# Mutational analysis of a nanobody designed against GlcT

The target is the PRD domain of Staphylococcus epidermidis GlcT.

Target sequence: LGEDHVVQAVIESVNIINESGLITDDKNLVVALTDHIIYAYKRLKQHQMITNPFVIETKHLYSNAYNVARKVIDKLNKTLDVHFPEDEIGFIALHIASNSEKLSIH

Starting nanobody, numbered sequentially: EVQLVESGGGLVQPGGSLTLSCAASGFTISDYIMAWYRQAPGKKRELVAGIRNKRLTSYMDSVKGRFTISRDNAKNSVYLQMNSLRAEDTAVYYCAALDLNTGLYNYWGQGTLVTVSS

Here is the predicted structure of the unmutated complex.
Amino acid sequence: LGEDHVVQAVIESVNIINESGLITDDKNLVVALTDHIIYAYKRLKQHQMITNPFVIETKHLYSNAYNVARKVIDKLNKTLDVHFPEDEIGFIALHIASNSEKLSIH
Amino acid sequence: EVQLVESGGGLVQPGGSLTLSCAASGFTISDYIMAWYRQAPGKKRELVAGIRNKRLTSYMDSVKGRFTISRDNAKNSVYLQMNSLRAEDTAVYYCAALDLNTGLYNYWGQGTLVTVSS
């Protein structure tokens, strides 16, 4: 599993988010997701456990962002042949929700 | 120098209250998820409460309704209001900062001891 497959997975993830209509072509989101997905993959390979304190609350408060994040994680799992925990869906959703709130102001 | 410094711990009787504070220096908490963890002797460290913003907070079941987490980004500080304290709340309480980009806790405080005893 080379770095090129991770880059492809990031590109696919950005496309899913753009197609959702929640937020599109946000360069800050692209950078944050790129870093997060790379770190998430490294954590999984190193068997590092994480705890997202807000998985349940994020599903409730930011349900649209969470549903898009689930599609992203499903795609990452297939492309990288891994099984990310639900905690990672929560982190992706928080990235989407944070940038959507910023854009919704204008 | 990056630091998280907890304060406000102490000895309190059951049913009492304490306010824990966590002051951050060397970085800005506004982009972090802030959390309180606790560890009692002989037990695993556990998440007590977390906060991203006023609308997104989380609590462990046993402290819901008794503890309130808050943050003041202008003061670069996080707080834990602990009411109706019980003996099982006795622990060292740690403040921690979770980096959304890495999914890892970048910074931990040294802890402040809360003892709930008659």
């Amino acid at each position: 599993l080379g770095e090129d497959h991770v880059v492809q997975a990031v590109i696919e993830s950005v496309n899913i988010i753009n197609e959702s209509g929640l937020i599109t072509d946000d360069k800050n989101l692209v950078v944050a997701l790129t870093d997060h997905i790379i770190y998430a993959y490294k954590r999984l390979k190193q068997h590092q456990m994480i705890t997202n304190p807000f998985v349940i609350e994020t599903k409730h408060l930011y349900s649209n962002a969470y549903n898009v994040a689930r599609k992203v994680i499903d795609k990452l799992n297939k492309t990288l042949d891994v099984h990310f925990p639900e905690d990672e869906i929560g982190f992706i959703a928080l990235h989407i929700a944070s940038n959507s709130e910023k854009l919704s102001i204008h | 120098e990056v630091q998280l410094v907890e304060s406000g711990g102490g000895l309190v009787q059951p049913g009492g209250s304490l306010t824990l504070s966590c002051a951050a220096s060397g970085f800005t908490i506004s982009d972090y998820i802030m959390a309180w963890y606790r560890q009692a002797p002989g037990k695993k460290r556990e998440l007590v409460a977390g906060i991203r913003n006023k609308r997104l907070t989380s609590y462990m079941d046993s402290v819901k309704g008794r503890f309130t987490i808050s943050r003041d980004n202008a003061k670069n500080s996080v707080y834990l209001q602990m009411n109706s304290l019980r003996a099982e709340d006795t622990a060292v309480y740690y403040c921690a900062a979770l980096d959304l980009n890495t999914g890892l806790y970048n910074y931990w405080g040294q802890g402040t001891l809360v003892t709930v005893s008659s």

All structures and binding outcomes come from computational prediction rather than measurement.

## 1. L56W+N101S+G103V

In the starting binder, the first reference, L56 rests against target F54, E57 and L61, N101 donates or accepts a backbone hydrogen bond with target H36, and G103 only grazes the surface. For L56W+N101S+G103V, predicted binding is lower. No reliable pose emerges to explain the loss.

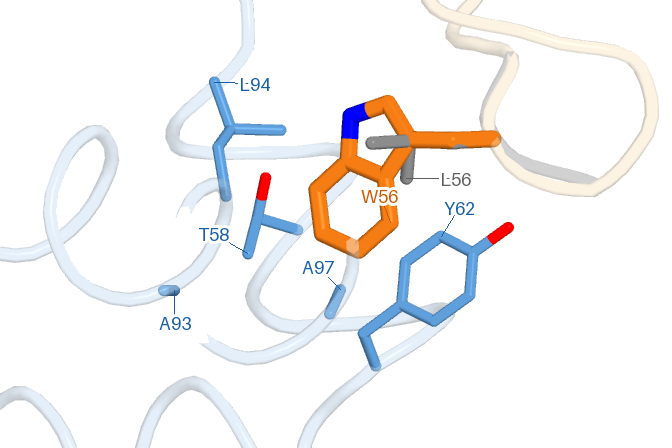
L56W (old side chain gray, new orange) near target Y62 and L94 (blue), with the old binder overlaid on the new pose. These views use one predicted model apiece and draw its polar contacts as dashes; the discussion ignores those that don't recur across predictions.

## 2. R52L+T57I+T102I

Binder R52 contacts target F54, T57 skims target F54 and E57, and T102 meets target Y39 while its backbone bonds to target R43. With R52L+T57I+T102I, the binder likely ranks below the reference in the predictions. Its placement is too uncertain to suggest a cause.

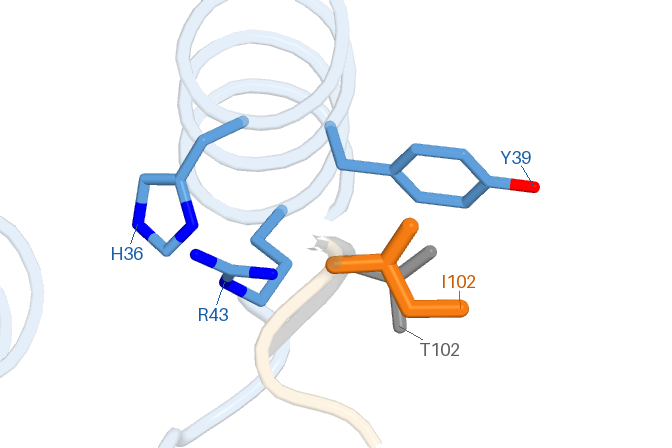
T102I beside target H36, Y39 and R43.

## 3. D31G+T57I+T102I

The same two threonine mutations now accompany one at binder D31, which has no persistent target contact. With D31G+T57I+T102I in place, the modelled binder appears to match the reference, which is retained. I102 preserves the threonine's contacts, and the binder's G103 backbone gains a bond to target R43, perhaps offset by binder L56 leaving target L61.

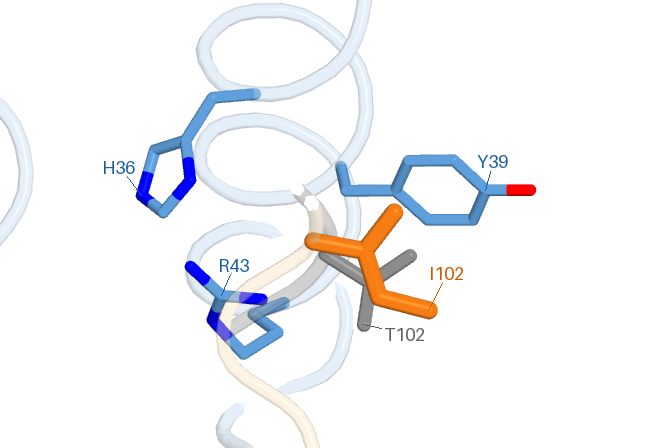
T102I with target H36, Y39 and R43.

## 4. T57L+L100I+G103P

Binder T57 and G103 touch the target lightly, whereas L100 lies against target F91 and L94 and bonds through its backbone to target H36 and H95. T57L+L100I+G103P is predicted to be affinity-neutral and is not kept. I100 retains only target L94, but P103 meets target H36 and forms a backbone bond to target R43, so gains and losses may cancel.

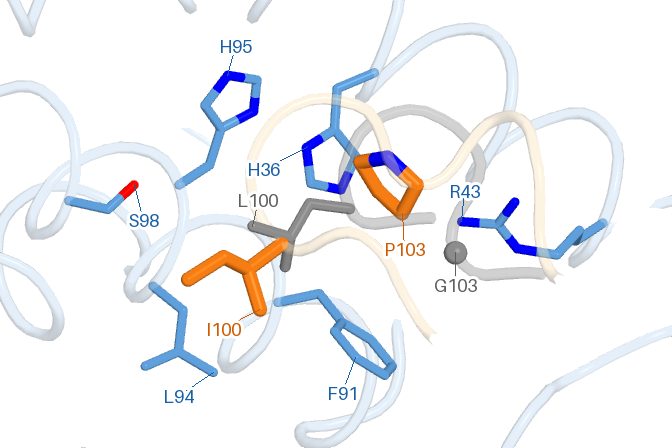
L100I and G103P among target H36, R43, F91 and L94.

## 5. T57N+Y105Q

Binder T57 brushes target F54 and E57, and binder Y105 brushes target T51. The T57N+Y105Q variant is expected to bind less strongly than the reference. It has no dependable pose, and such light original contacts do not explain the decline.

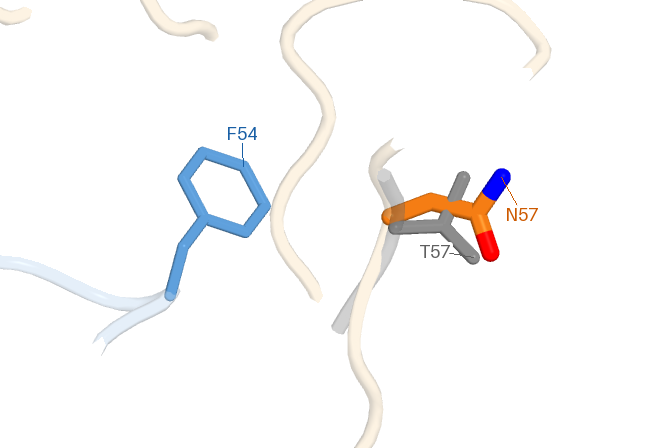
T57N next to target F54.

## 6. N101G+T102I

In the binder's CDR3, the backbones of N101 and T102 bond to target H36 and R43, respectively. For N101G+T102I, computed binding is lower than for the reference. The complex cannot be modelled with confidence, leaving each mutation's role open.

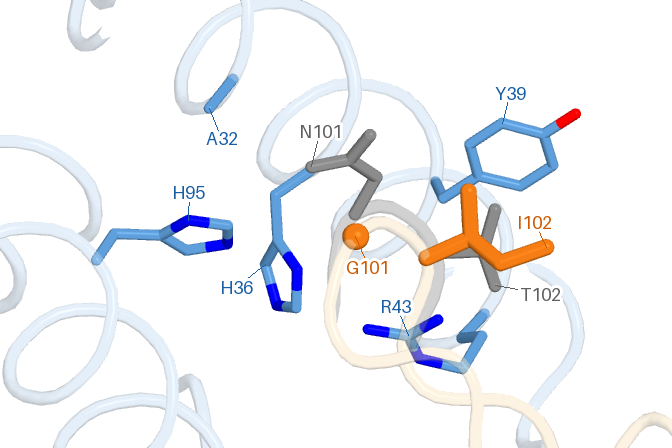
N101G and T102I near target H36, Y39, R43 and H95.

## 7. I33V+T57V+T102W

Binder I33 sits against target F54, which T57 also grazes, while binder T102 engages target Y39 and R43. With I33V+T57V+T102W, the binder is predicted to rank below the reference. No trustworthy pose results; tryptophan may be too bulky here, but its effect is not isolated.

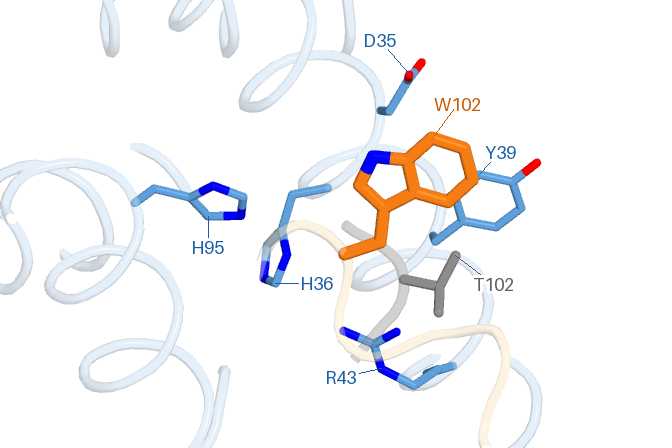
T102W among target D35, H36, Y39 and R43.

## 8. I33A+N101G

This step shortens binder I33, which contacts target F54, and removes the side chain of N101, whose backbone bonds to target H36. With I33A+N101G in place, the binder is predicted to outbind the reference and replaces it.

A33 still meets target F54, and the G101 backbone bonds to both target H36 and H95, taking over the latter from binder L100. Binder L98 and L100 gain packing against target P53 and F54, respectively, and binder Y105 bonds to the target T51 backbone. A smaller residue at 33 and a flexible glycine may together let CDR3 settle more closely. Neither earns sole credit, especially as N101G belongs to a poorer variant in step 6.

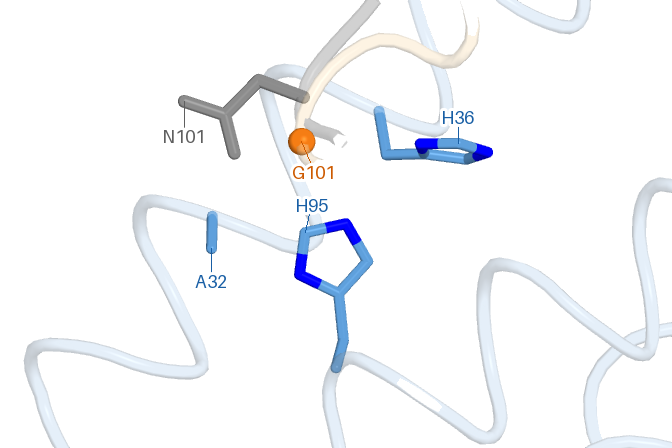
N101G near target A32, H36 and H95.

## 9. T102I

Binder T102 still rests on target Y39, its backbone bonded to target R43. T102I is classified as affinity-enhancing by the prediction and joins the reference. I102 keeps both interactions and also reaches target D35, while binder Y105 shifts its packing from target T51 to I50. The larger nonpolar side chain plausibly covers the surface beside the tyrosine ring more fully. In steps 2, 3 and 6, companion mutations or the earlier background may obscure this benefit.

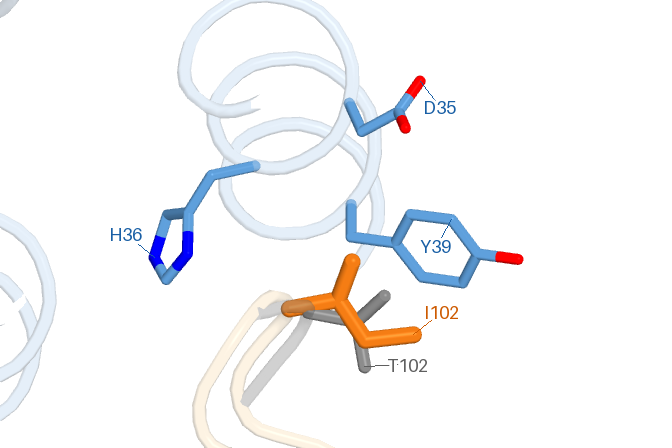
T102I beside target D35, H36 and Y39.

## 10. A33Y+N53L

Binder A33 touches target F54, whereas binder N53 has no stable partner on the target. The A33Y+N53L variant is predicted to bind far less strongly than the reference. Its pose is unresolved; tyrosine could crowd target F54, but N53L could also be responsible.

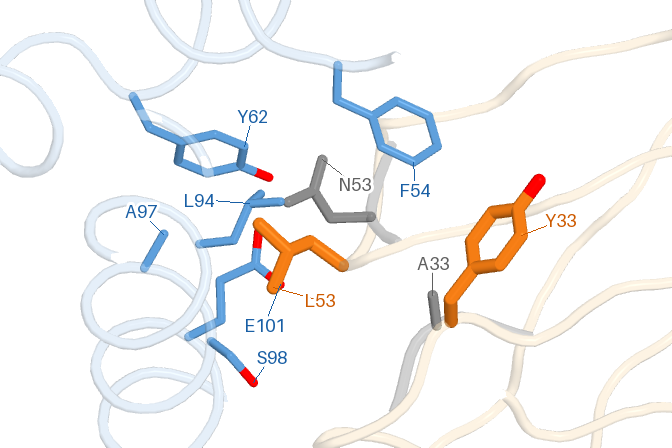
A33Y and N53L with target F54, Y62 and L94, the old binder overlaid on the new pose.

## 11. N53L

Binder N53, which lacks a lasting target contact, is now mutated alone. For N53L, predicted binding is much lower. L53 also stays clear of the target, yet binder L56 loses target F54 and binder L100 loses target L94, among other shifts. The effect seems indirect, perhaps through the shape of CDR2, and means that step 10 cannot be blamed on A33Y alone.

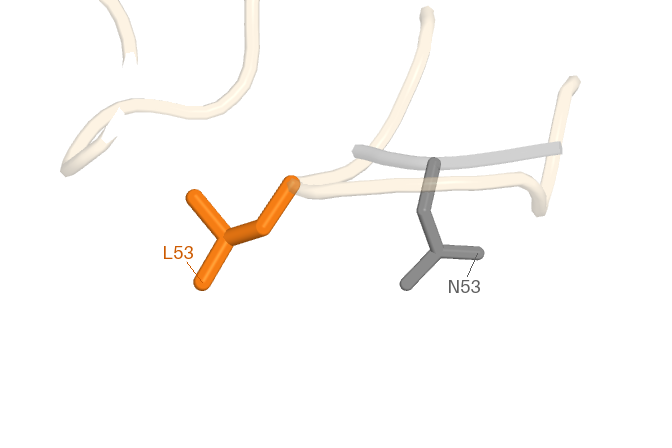
N53L, with the old binder overlaid on the new pose and no target residue near enough to draw.

## 12. L56I+L100W

Binder L56 contacts target F54, E57 and L94, and binder L100 contacts target F54, F91 and L94. With L56I+L100W, the binder is expected to rank far below the reference. I56 keeps target F54 but exchanges its other partners for target L61, and W100 loses target F54. Leucine's shape may suit this hydrophobic patch better, although the two effects cannot be separated.

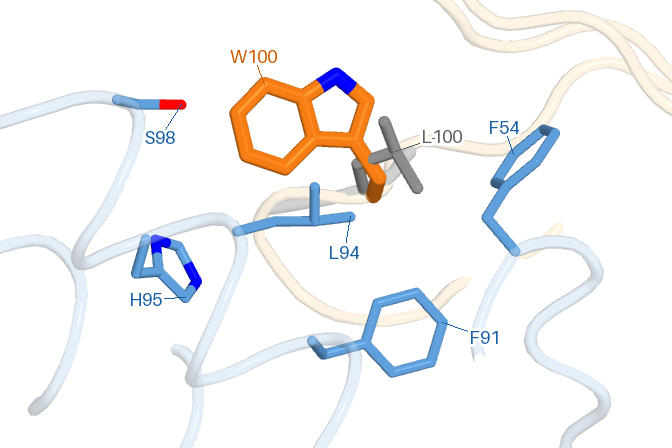
L100W among target F54, F91, L94 and H95.

## 13. I51Y

Binder I51 makes only glancing contact with target F54. With I51Y in place, the modelled binder appears to match the reference, which stays unchanged. Y51 is equally peripheral, suggesting that the ring adds little useful contact surface.

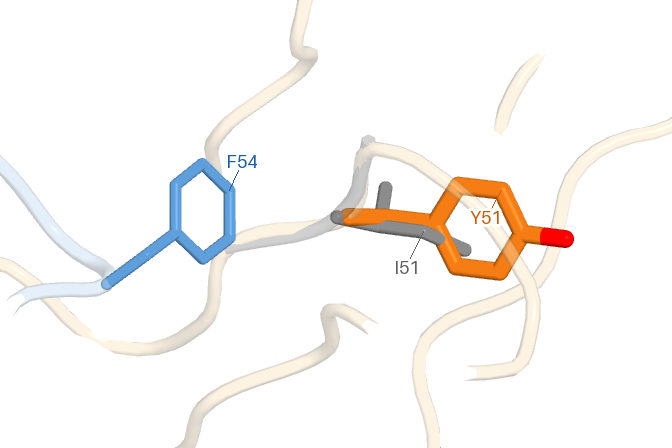
I51Y near target F54.

## 14. S58N

Binder S58 hydrogen-bonds to the target P53 backbone and nestles against target F54 and E57. S58N is computed to be strongly affinity-reducing. N58 keeps the bond and touches target P53 and E57, but loses target F54. Serine's small size probably allows it to bond and fit beside the ring at once.

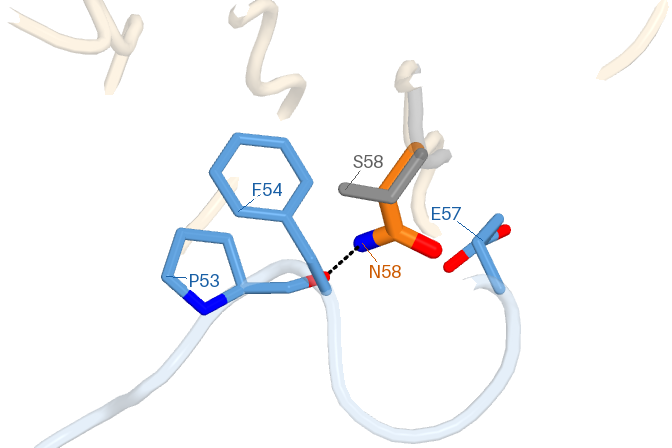
S58N beside target P53, F54 and E57.

## 15. R52L+T57I+L104E

Binder R52 leans on target F54, T57 skims target F54 and E57, and L104 scarcely reaches target R43. The R52L+T57I+L104E variant is predicted to bind more strongly than the reference, and all three mutations are carried forward.

E104 forms a salt bridge with target R43, hydrogen-bonds to target Q48 and lies against target Y39. L52 and I57 keep their predecessors' contacts. Placing a carboxylate beside the positive arginine is the likeliest source of the gain, although no variant isolates it.

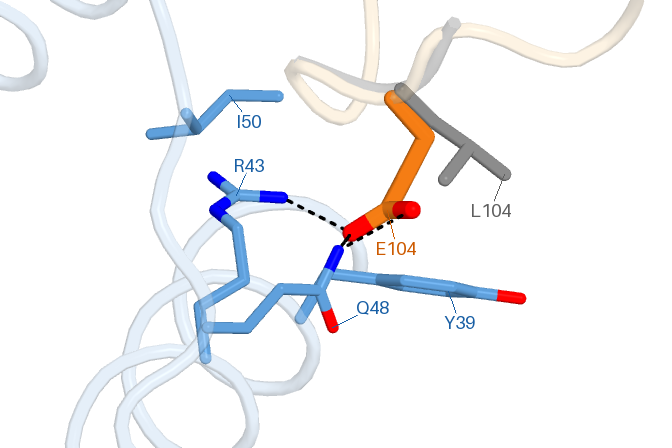
L104E with target Y39, R43 and Q48.

## 16. S58F+L100Y+E104M

Binder S58 engages target P53 and F54, L100 occupies the patch around target F91, and E104 pairs with target R43. For S58F+L100Y+E104M, predicted binding is far lower. No credible pose is available, but losing a hydroxyl and a charge while adding two large rings could disrupt both polar pairing and fit.

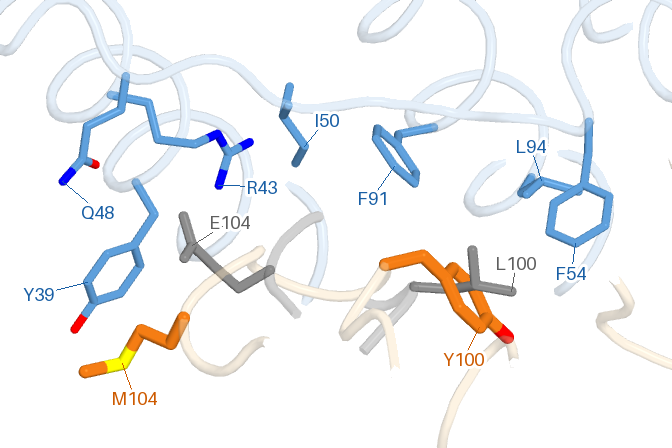
L100Y and E104M among target Y39, R43, F54 and F91.

## 17. N53I+I102L

Binder N53 now grazes target I105, and binder I102 contacts target D35, Y39 and R43. With N53I+I102L, the binder likely ranks slightly below the reference in predicted binding. I53 meets target H106 and L102 preserves the isoleucine's interactions, so the contacts leave this small decline unexplained.

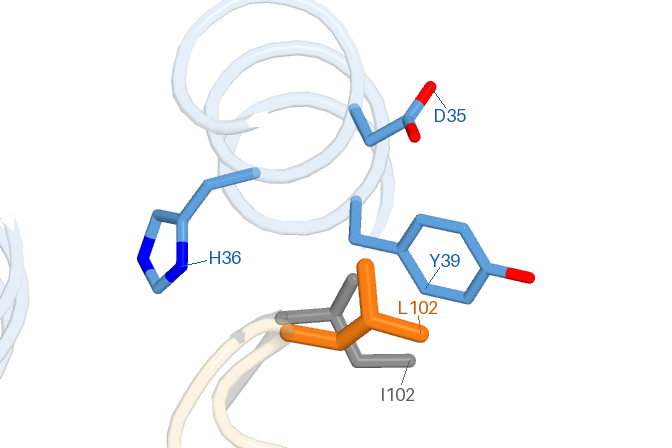
I102L beside target D35, H36 and Y39.

## Final design and target preferences

The best design comes from step 15. It carries I33A+R52L+T57I+N101G+I102 in place of T102, together with L104E, and is predicted to bind far better than the starting nanobody.

Final sequence: EVQLVESGGGLVQPGGSLTLSCAASGFTISDYAMAWYRQAPGKKRELVAGILNKRLISYMDSVKGRFTISRDNAKNSVYLQMNSLRAEDTAVYYCAALDLGIGEYNYWGQGTLVTVSS

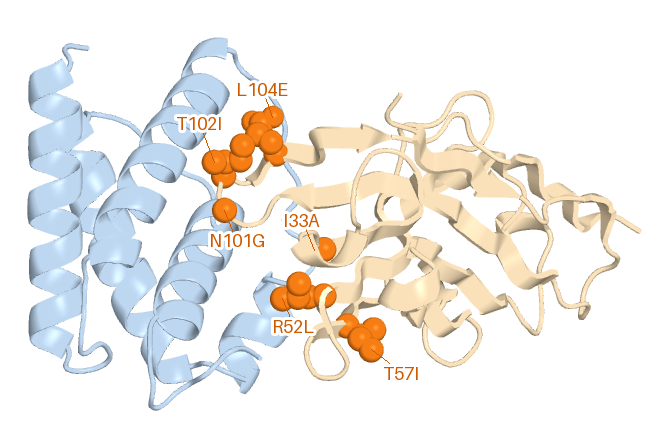
The final complex, with the target pale blue, the binder pale orange and side chains that differ from the start as orange spheres.

The predictions favor aliphatic cover for the hydrophobic surface formed by target P53, F54, L61, F91 and L94. Binder A33 and leucines 47, 52, 56, 98 and 100 provide it, while the hydroxyl-bearing binder residues S58 and Y105 bond to the nearby target backbone.

On the more polar side, they favor a CDR3 backbone that bonds to target H36, H95 and R43 through binder positions 101 to 103. The preferred combination has glycine at 101 alongside alanine at 33, isoleucine at 102 against target D35 and Y39, and glutamate at 104 facing target R43 and Q48.

They disfavor enlarging binder S58 or placing leucine at binder position 53, despite its lack of direct contact. Large aromatics at binder positions 33, 56, 100 and 102 also warrant caution: they occur only in variants predicted to bind more weakly, though always with other mutations.